# Antibody recognition of Entamoeba ubiquitin-related modifier 1 homolog

The target, ubiquitin-related modifier 1 homolog from Entamoeba: MVVKIELSGGLEYDAKTTHFEIEIGNIKTMRDVIHKIKEIQTGLAPIFTEESVIPGIIVLINDADWELVGMLDSEVHDGDVISLISSIHGG

The starting antibody Fv, with its heavy chain (HC) and light chain (LC) each numbered sequentially: VH: EVQLVESGPALVKPTQTLTLTCSFSGFSLSTDGLRVSWIRQPPGKALEWLALILVIDGKDYITYSSSLKTRLTISKDTSKSQVVLTMTNMDPVDTATYYCARISADEETLSYAMDLWGRGTLVTVSS VL: QPVLTQPPSASGTPGQRVTISCSGSSSNFGDYNISWYQQVPGTAPKLLIYGNDIRHSGVPDRFSGSKSATSASLAISGLQSEDEADYYCAAYKASSLIPAVFGGGTKLTVL

Here is the predicted structure of the unmutated complex.
Amino acid sequence: MVVKIELSGGLEYDAKTTHFEIEIGNIKTMRDVIHKIKEIQTGLAPIFTEESVIPGIIVLINDADWELVGMLDSEVHDGDVISLISSIHGG
Amino acid sequence: EVQLVESGPALVKPTQTLTLTCSFSGFSLSTDGLRVSWIRQPPGKALEWLALILVIDGKDYITYSSSLKTRLTISKDTSKSQVVLTMTNMDPVDTATYYCARISADEETLSYAMDLWGRGTLVTVSS
Amino acid sequence: QPVLTQPPSASGTPGQRVTISCSGSSSNFGDYNISWYQQVPGTAPKLLIYGNDIRHSGVPDRFSGSKSATSASLAISGLQSEDEADYYCAAYKASSLIPAVFGGGTKLTVL
């Protein structure tokens, strides 16, 4: 049982990969996923705040903005794709 | 200079599919962080947002108005410098001026706004 | 997303100061930055204010914006006849793919 993490917009350099996977054991919510991301990918830890993400970071769960499905309290399921995107690019 | 111009039919019959094109000049559609939105305005009424496309690392991220999601498709054609909106099953209540707009960010303030608008194209839906 | 409420109309005489309000209906309104657009009838909207209080390039300094936790305001001092237009507030935040939300608009009449 796996949740897939995809990185874009420069975050792939902080994590030194474009993607990675998290095993679902007792993981039930996006809060649990973020705790696991911080353990596995310390380079990504600075993008997360206590209740959300820093400005300019977009979080998608299966291509839907996580604000639509409950942010930290969003349920996660086997095969879910979480996209972390840095969206701040100067014009 | 950067410009946006909407084009499409002025008249559409009910049930037909509308196709609108937003043509860019002076700007690349492959630019990271590009945000383009479609907005409409029925005559004498308020602005209504329809769709957004965001480009990051050459990938398109798309969202639609929840009430119109099943009728809308947005795409980009980088070779033609165009963003295209299609809207199926048109109805007389969809008569409106349709705009495309660029959303730009000020990275120091992390503030976004529609800083560049096309002039709009009126679409009338009538038998 | 917040629902943005504007008065449907406002009015003033030349030289006066007018304020147009934009009230948010959501507890997270404070997370959003407010922008303001002017639309002269028959033309496309144009940006006046972004980031709650920052004037867009070329906008006269008699236009100003402000924001609190639950509402935002556009103020126009030294009102001029060419200021007669529709004014829209919109909300957006950088950490969201959710698109801008527009208020219902305020028709400003210069008497």

All structures and binding effects described here were computed rather than measured.

## Round 1: HC D32H/HC Y61L/LC L97R

For HC D32H/HC Y61L/LC L97R, the predicted call was no real difference from the template, the best design so far and at this point the starting Fv.

In CDR-H1, HC D32 had only grazed the target's tail, whereas histidine packed against target G9, S87, H89 and G90 and hydrogen-bonded to the backbone. In CDR-H2, leucine kept the contact of HC Y61 with target I85 but lost its packing on L60 and hydrogen bond to S8. In CDR-L3, LC R97 traded target L60 for I58 and a bond to the D63 backbone. Several contacts elsewhere also disappeared, so gains and losses may have cancelled. The template was kept.

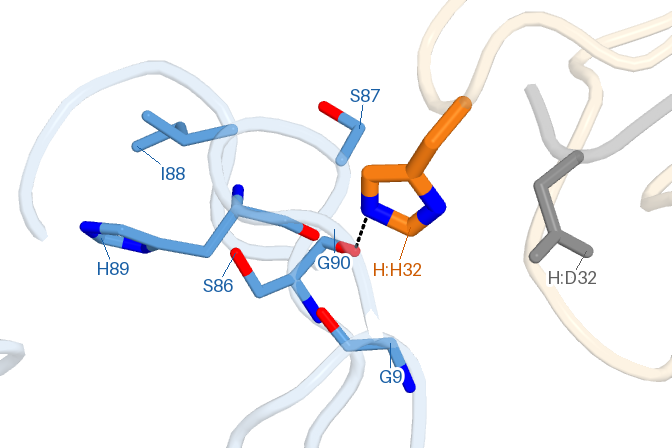
HC D32H beside target G9 and S86 to G90, with the old side chain gray, the new one orange and target residues blue. The close-ups each come from a single predicted structure, whose polar contacts are dashed; the text follows the consensus of the predictions, so the two can differ.

## Round 2: HC Y61M/HC E107T

Introducing HC Y61M/HC E107T gave looser predicted binding.

Methionine lacked the ring and hydroxyl that HC Y61 had presented to the target's strands, while HC E107 in CDR-H3 had only brushed target I88 and H89. The variant had no reliable pose, and since leucine at HC 61 had been tolerated in other company, losing tyrosine was not a sufficient explanation. Neither replacement was retained.

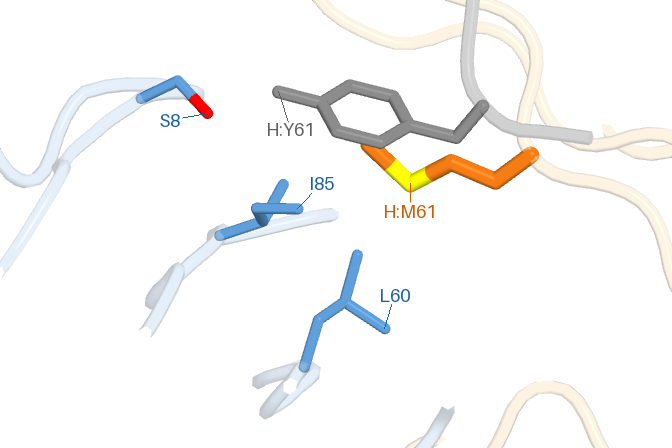
HC Y61M with target S8, L60 and I85.

## Round 3: HC E107P/LC L97Y

On this prediction, HC E107P/LC L97Y made binding much weaker.

LC L97 had packed on target L60 and bonded through its backbone to D65. A rigid aromatic ring may have fitted there less easily than leucine or flexible arginine, or proline may have distorted CDR-H3. With no dependable pose to distinguish these possibilities, both were set aside.

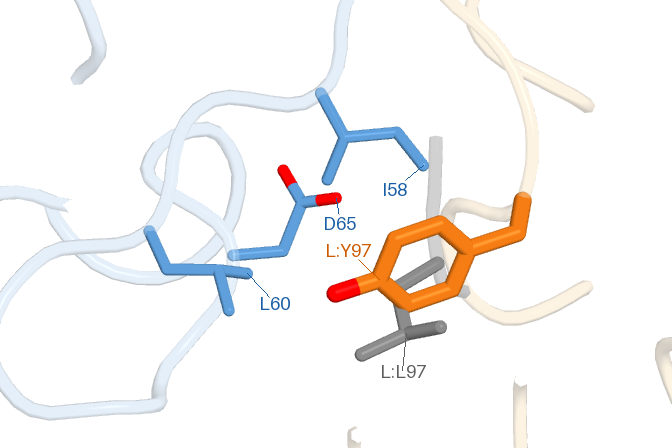
LC L97Y with target I58, L60 and D65.

## Round 4: HC I56V/HC E107I

Under HC I56V/HC E107I, predicted binding stayed put.

HC I56 in CDR-H2 had rested on target S8, I85 and S87. Valine, one carbon smaller but likewise β-branched, kept the first two contacts. HC I107 remained peripheral, just reaching target H89 and G90. The central packing seemed to survive, and the template stood.

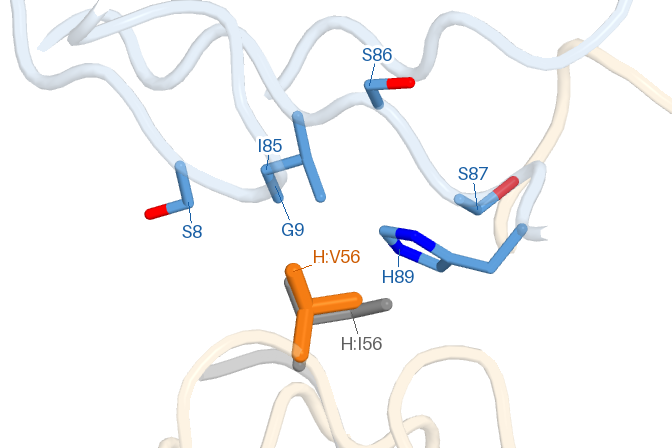
HC I56V with target S8, G9, I85, S86, S87 and H89.

## Round 5: HC G33D/HC D57I/LC K93D

With HC G33D/HC D57I/LC K93D in place, the target was predicted to be engaged far worse than by the template.

HC G33 had made no lasting contact. HC D57 had hydrogen-bonded to the backbone of target G9, despite lying near acidic E12, and isoleucine's side chain could not do so. LC K93 had formed a salt bridge with target E67, so aspartate probably turned attraction into repulsion. No trustworthy pose emerged to apportion the damage, and all three were dropped.

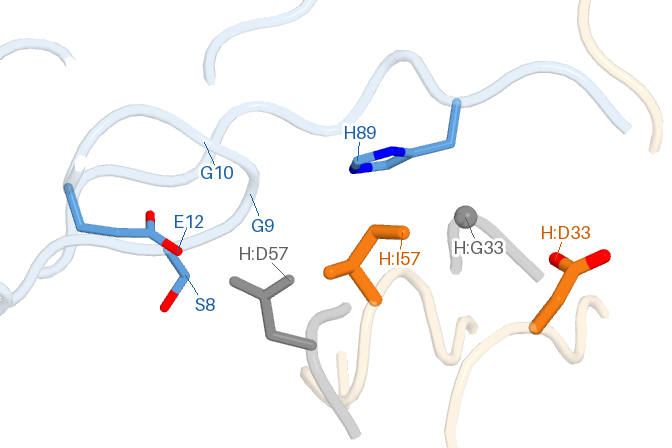
HC D57I and HC G33D, laid onto the earlier design's pose, with target S8, G9, G10, E12 and H89.

## Round 6: LC Y32W/LC K93P

The computed call on LC Y32W/LC K93P was much worse.

Both original residues had held target E67, LC Y32 by a hydrogen bond from CDR-L1 and LC K93 by its charge. Tryptophan removed the hydroxyl, and proline removed the charge while constraining the backbone. The variant could not be placed reliably, but the loss suggested that this helical glutamate was an anchor. The template was unchanged.

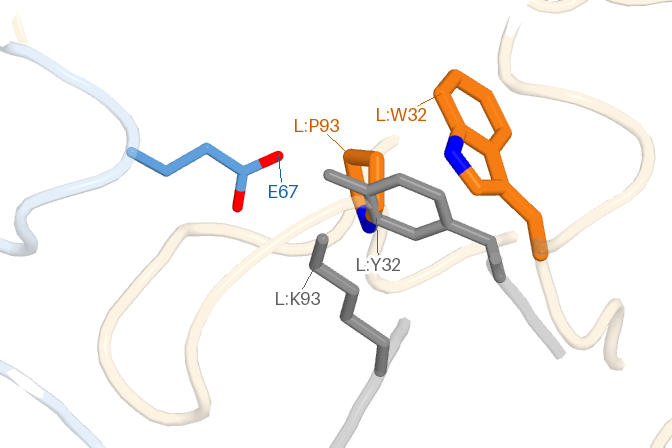
LC Y32W and LC K93P, laid onto the earlier design's pose, with target E67.

## Round 7: HC I56W/HC D57S

When HC I56W/HC D57S was introduced, modelled binding loosened.

Tryptophan may have been too large for the place between target S8, I85 and S87, and serine too short to reach the G9 backbone as aspartate had. Removing the negative charge near target E12 evidently did not compensate. The pose was uncertain, and the pair was discarded.

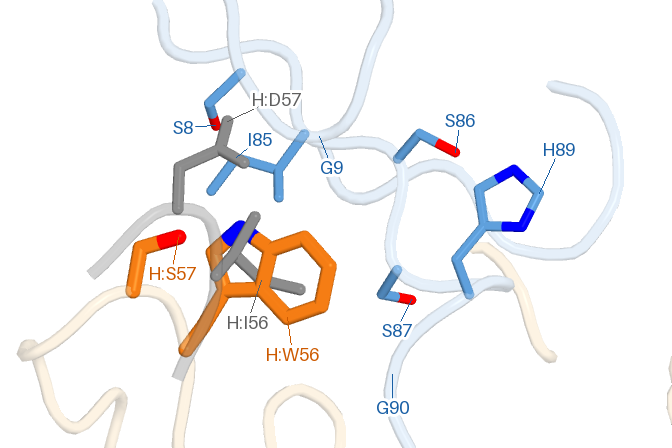
HC I56W and HC D57S with target S8, G9, I85, S86, S87 and H89 to G90.

## Round 8: HC Y61K/HC Y112W/LC S96D

By this prediction, HC Y61K/HC Y112W/LC S96D weakened binding greatly.

Lysine brought a charge to the position facing hydrophobic target L60 and I85. Tryptophan enlarged a CDR-H3 residue that had packed on target I88, and aspartate replaced the serine that had hydrogen-bonded to acidic target D65. Any of these could have been costly, and no credible pose was available to decide. None was kept.

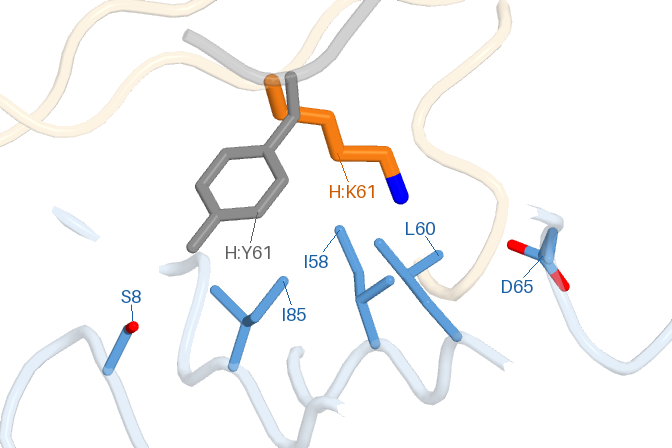
HC Y61K, laid onto the earlier design's pose, with target S8, I58, L60, D65 and I85.

## Round 9: HC G33Y/HC L54K/HC I56L

Predicted binding went down sharply with HC G33Y/HC L54K/HC I56L.

HC L54 had lain at the edge of contact with target I58 and S87, where a lysine charge might have been hard to bury. Leucine shifted the branch point of the side chain packing on target I85, and tyrosine added bulk to CDR-H1. Without a reliable pose, no single replacement could be blamed. The template remained.

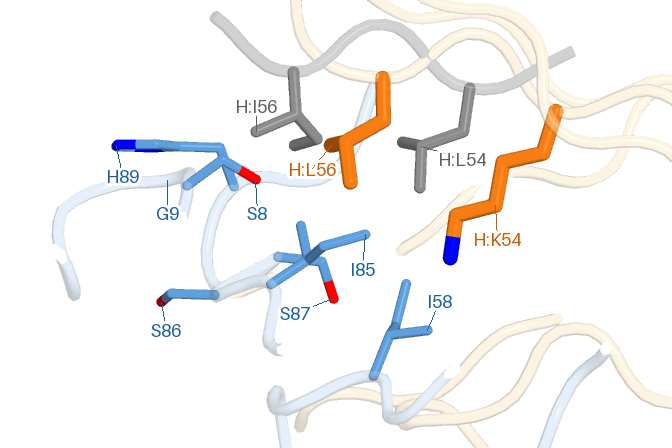
HC I56L and HC L54K with target S8, G9, I58, I85, S86, S87 and H89.

## Round 10: HC A105V/LC A94I

With HC A105V/LC A94I, the model had the target engaged better than by the template.

LC A94 in CDR-L3 had scarcely reached the target, whereas isoleucine packed on target P55, G56 and I88. Neighbouring LC S95 gained hydrogen bonds to the backbone of target I54, G56 and I57, although HC Y112 lost its packing on I88. HC 105, in CDR-H3, made no steady contact as either residue.

The contacts suggested that isoleucine filled a nonpolar gap and settled the loop, though an indirect contribution from valine could not be excluded. The pair became the new template.

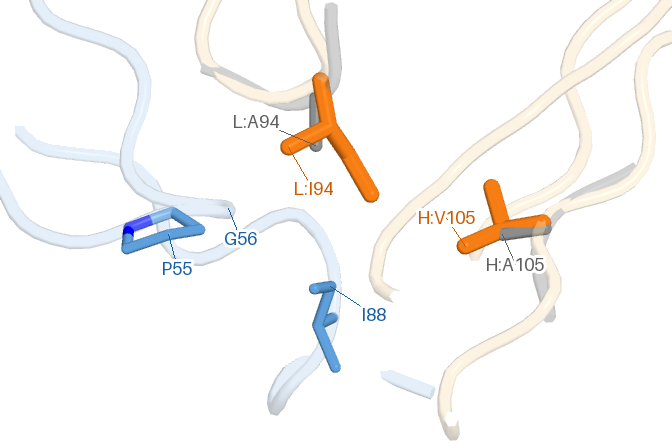
LC A94I and HC A105V with target P55, G56 and I88.

## Round 11: HC D57Y/LC S96H

For HC D57Y/LC S96H, the modelled call was worse.

HC Y57 packed on target G9 and H89 but gave up the backbone hydrogen bond. LC H96 bonded to and packed on both target D65 and E67, where serine had bonded only to D65. However, LC S95 lost its bonds to target I54 and I57, and HC I56 left S8. The larger side chains may have won local contacts by displacing their neighbours. Neither was carried forward.

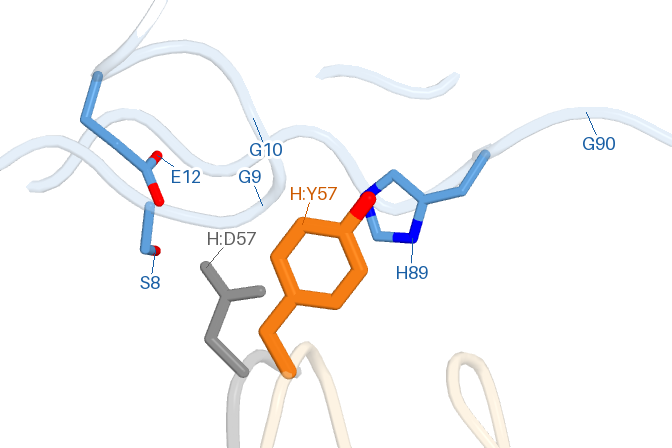
HC D57Y with target S8, G9, G10, E12, H89 and G90.

## Round 12: HC D32N/HC G33Y/HC R35E

Introducing HC D32N/HC G33Y/HC R35E led to far looser computed binding.

HC R35 had hydrogen-bonded to target S87, but the shorter, oppositely charged glutamate made no stable contact. HC N32 lost a marginal touch on target G90, and HC Y33 only skimmed S87. LC I94 also came away from target G56 and I88. Losing the arginine plausibly unseated the target's tail, although that replacement was not tested alone. The template was retained.

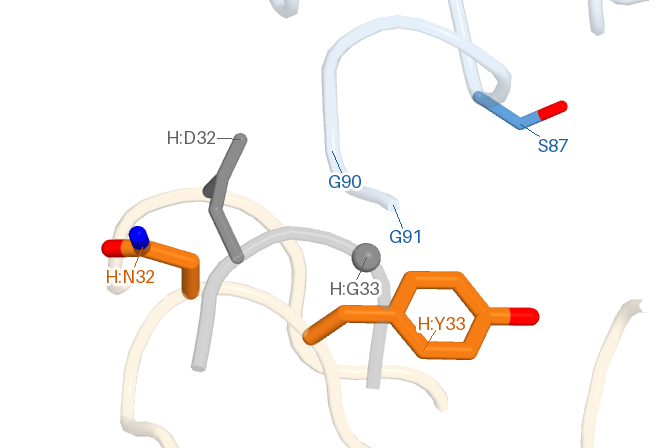
HC D32N and HC G33Y with target S87, G90 and G91.

## Round 13: HC L54I/LC I94K

On this prediction, HC L54I/LC I94K left binding much weaker.

The HC replacement reshaped a side chain with little target contact. The LC replacement put a charge where isoleucine had packed on nonpolar target P55, G56 and I88, making it the likelier cause, though no firm pose supported the inference. Both were rejected.

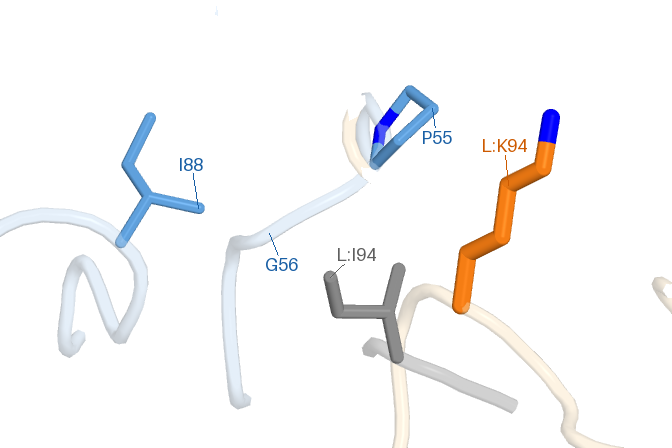
LC I94K with target P55, G56 and I88.

## Round 14: HC G33Y/HC I56V/LC I98L

Under HC G33Y/HC I56V/LC I98L, predicted binding went up.

Where glycine had offered no side chain, HC Y33 packed along target S87, I88 and H89 and hydrogen-bonded to the G9 backbone. HC V56 kept target S8 and I85 while releasing S87. LC L98 in CDR-L3 added target E67 to the template's packing on D65 and L68.

Tyrosine had also been present in two much poorer variants, so any benefit apparently depended on its surroundings. Here HC R35 and HC L54 were intact, and the smaller valine may have left room for the ring. All three replacements entered the template, with their separate shares unresolved.

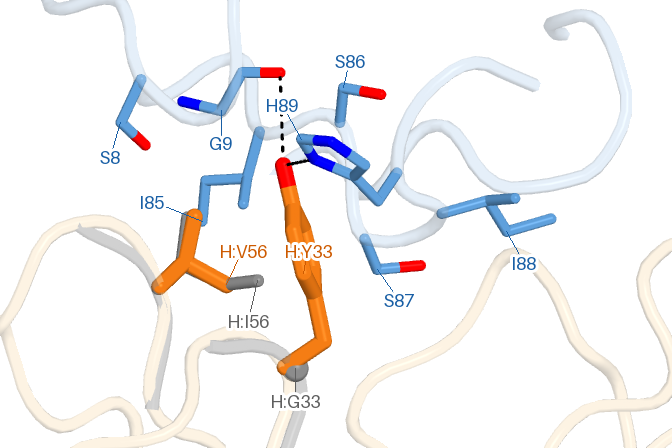
HC I56V and HC G33Y with target S8, G9 and I85 to H89.

## Round 15: HC Y61I/LC S95M/LC S96D

Carrying HC Y61I/LC S95M/LC S96D, the antibody was expected to engage the target far worse than the template did.

Methionine replaced the small polar residue bonded to the backbone of target I54, G56 and I57. Aspartate again faced target D65, and isoleucine could not supply the hydrogen bond to target S8. These were plausible liabilities, but the pose was too uncertain to confirm them. The template stayed.

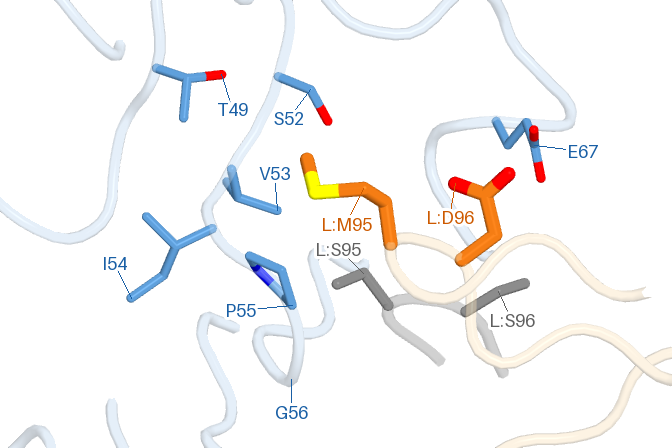
LC S95M and LC S96D with target T49, S52 to G56 and E67.

## Round 16: LC D53S/LC Y92S

The predicted call on LC D53S/LC Y92S was essentially no difference.

Neither LC 53 in CDR-L2 nor LC 92 in CDR-L3 contacted the target steadily, before or after, which probably explained the tolerance. The replacements were not adopted.

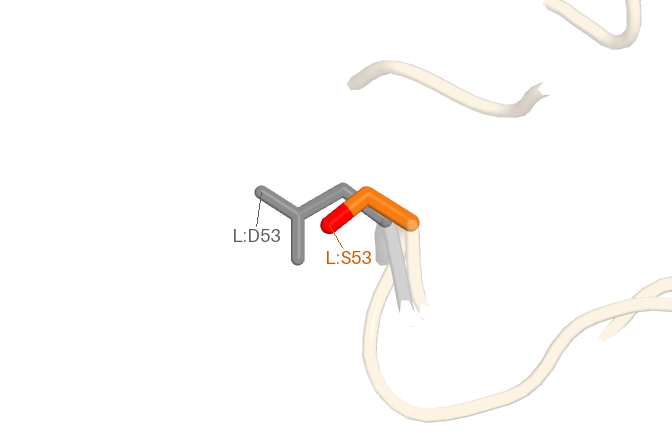
LC D53S, with no target residue near enough to be drawn.

## Round 17: LC Y32P/LC S96R

Once LC Y32P/LC S96R was introduced, predicted binding became looser.

LC R96 formed salt bridges with target D65 and E67 and packed on M71, while HC Y112 gained a bond to S87. However, proline abolished the hydrogen bond from LC Y32 to target E67, and LC S95 lost the I57 backbone. Charge complementarity apparently did not offset these losses or possible strain in CDR-L1. The template was kept.

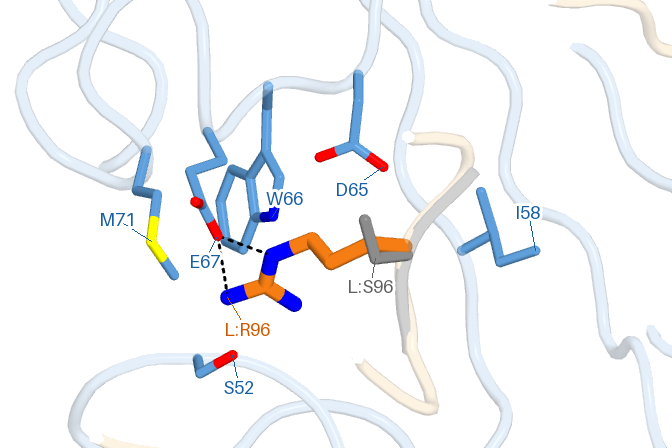
LC S96R with target S52, I58, D65, W66, E67 and M71.

## What the predictions favored

The best design came from round 14 and carried HC G33Y/HC I56V/HC A105V/LC A94I/LC I98L. It was predicted to bind far better than the starting Fv, with moderate confidence in the modelled interface.

Its sequence: VH: EVQLVESGPALVKPTQTLTLTCSFSGFSLSTDYLRVSWIRQPPGKALEWLALILVVDGKDYITYSSSLKTRLTISKDTSKSQVVLTMTNMDPVDTATYYCARISVDEETLSYAMDLWGRGTLVTVSS VL: QPVLTQPPSASGTPGQRVTISCSGSSSNFGDYNISWYQQVPGTAPKLLIYGNDIRHSGVPDRFSGSKSATSASLAISGLQSEDEADYYCAAYKISSLLPAVFGGGTKLTVL

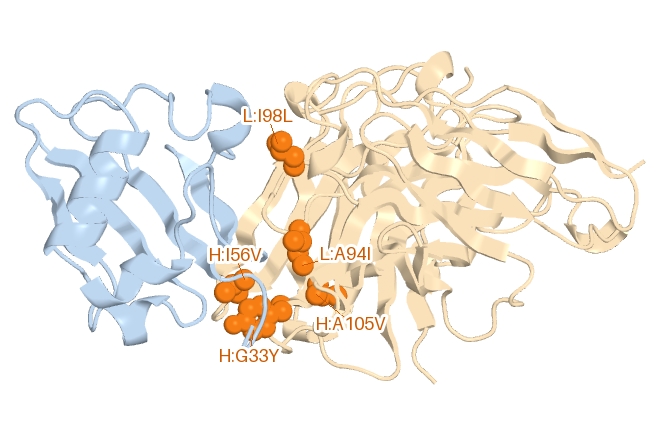
The final complex, with the target pale blue, the binder pale orange and side chains that differ from the start as orange spheres.

Around target P55, G56 and I88, the predictions favored nonpolar packing from LC I94, supported by HC V105 and HC L110, with small, polar LC S95 bonding to the target backbone. Along the target's tail, they favored the hydrogen bonds of HC R35 and, in a suitable setting, an aromatic ring at HC 33.

On the target's strands, the preferred residues were a compact β-branched side chain at HC 56, tyrosine at HC 61 and leucine at LC 97. HC D57 held the target G9 backbone, and HC K59 paired with target E6. Acidic target D65 and E67 were best met by positive LC K93 and the hydroxyls of LC Y32 and LC S96, with LC L98 packing alongside on target L68.

Because replacements always came in groups, the warnings were inferences. The predictions disfavored acids facing target D65 or E67, lysine against nonpolar patches, proline in the contacting loops, and larger side chains whose new contacts came at the expense of existing backbone hydrogen bonds.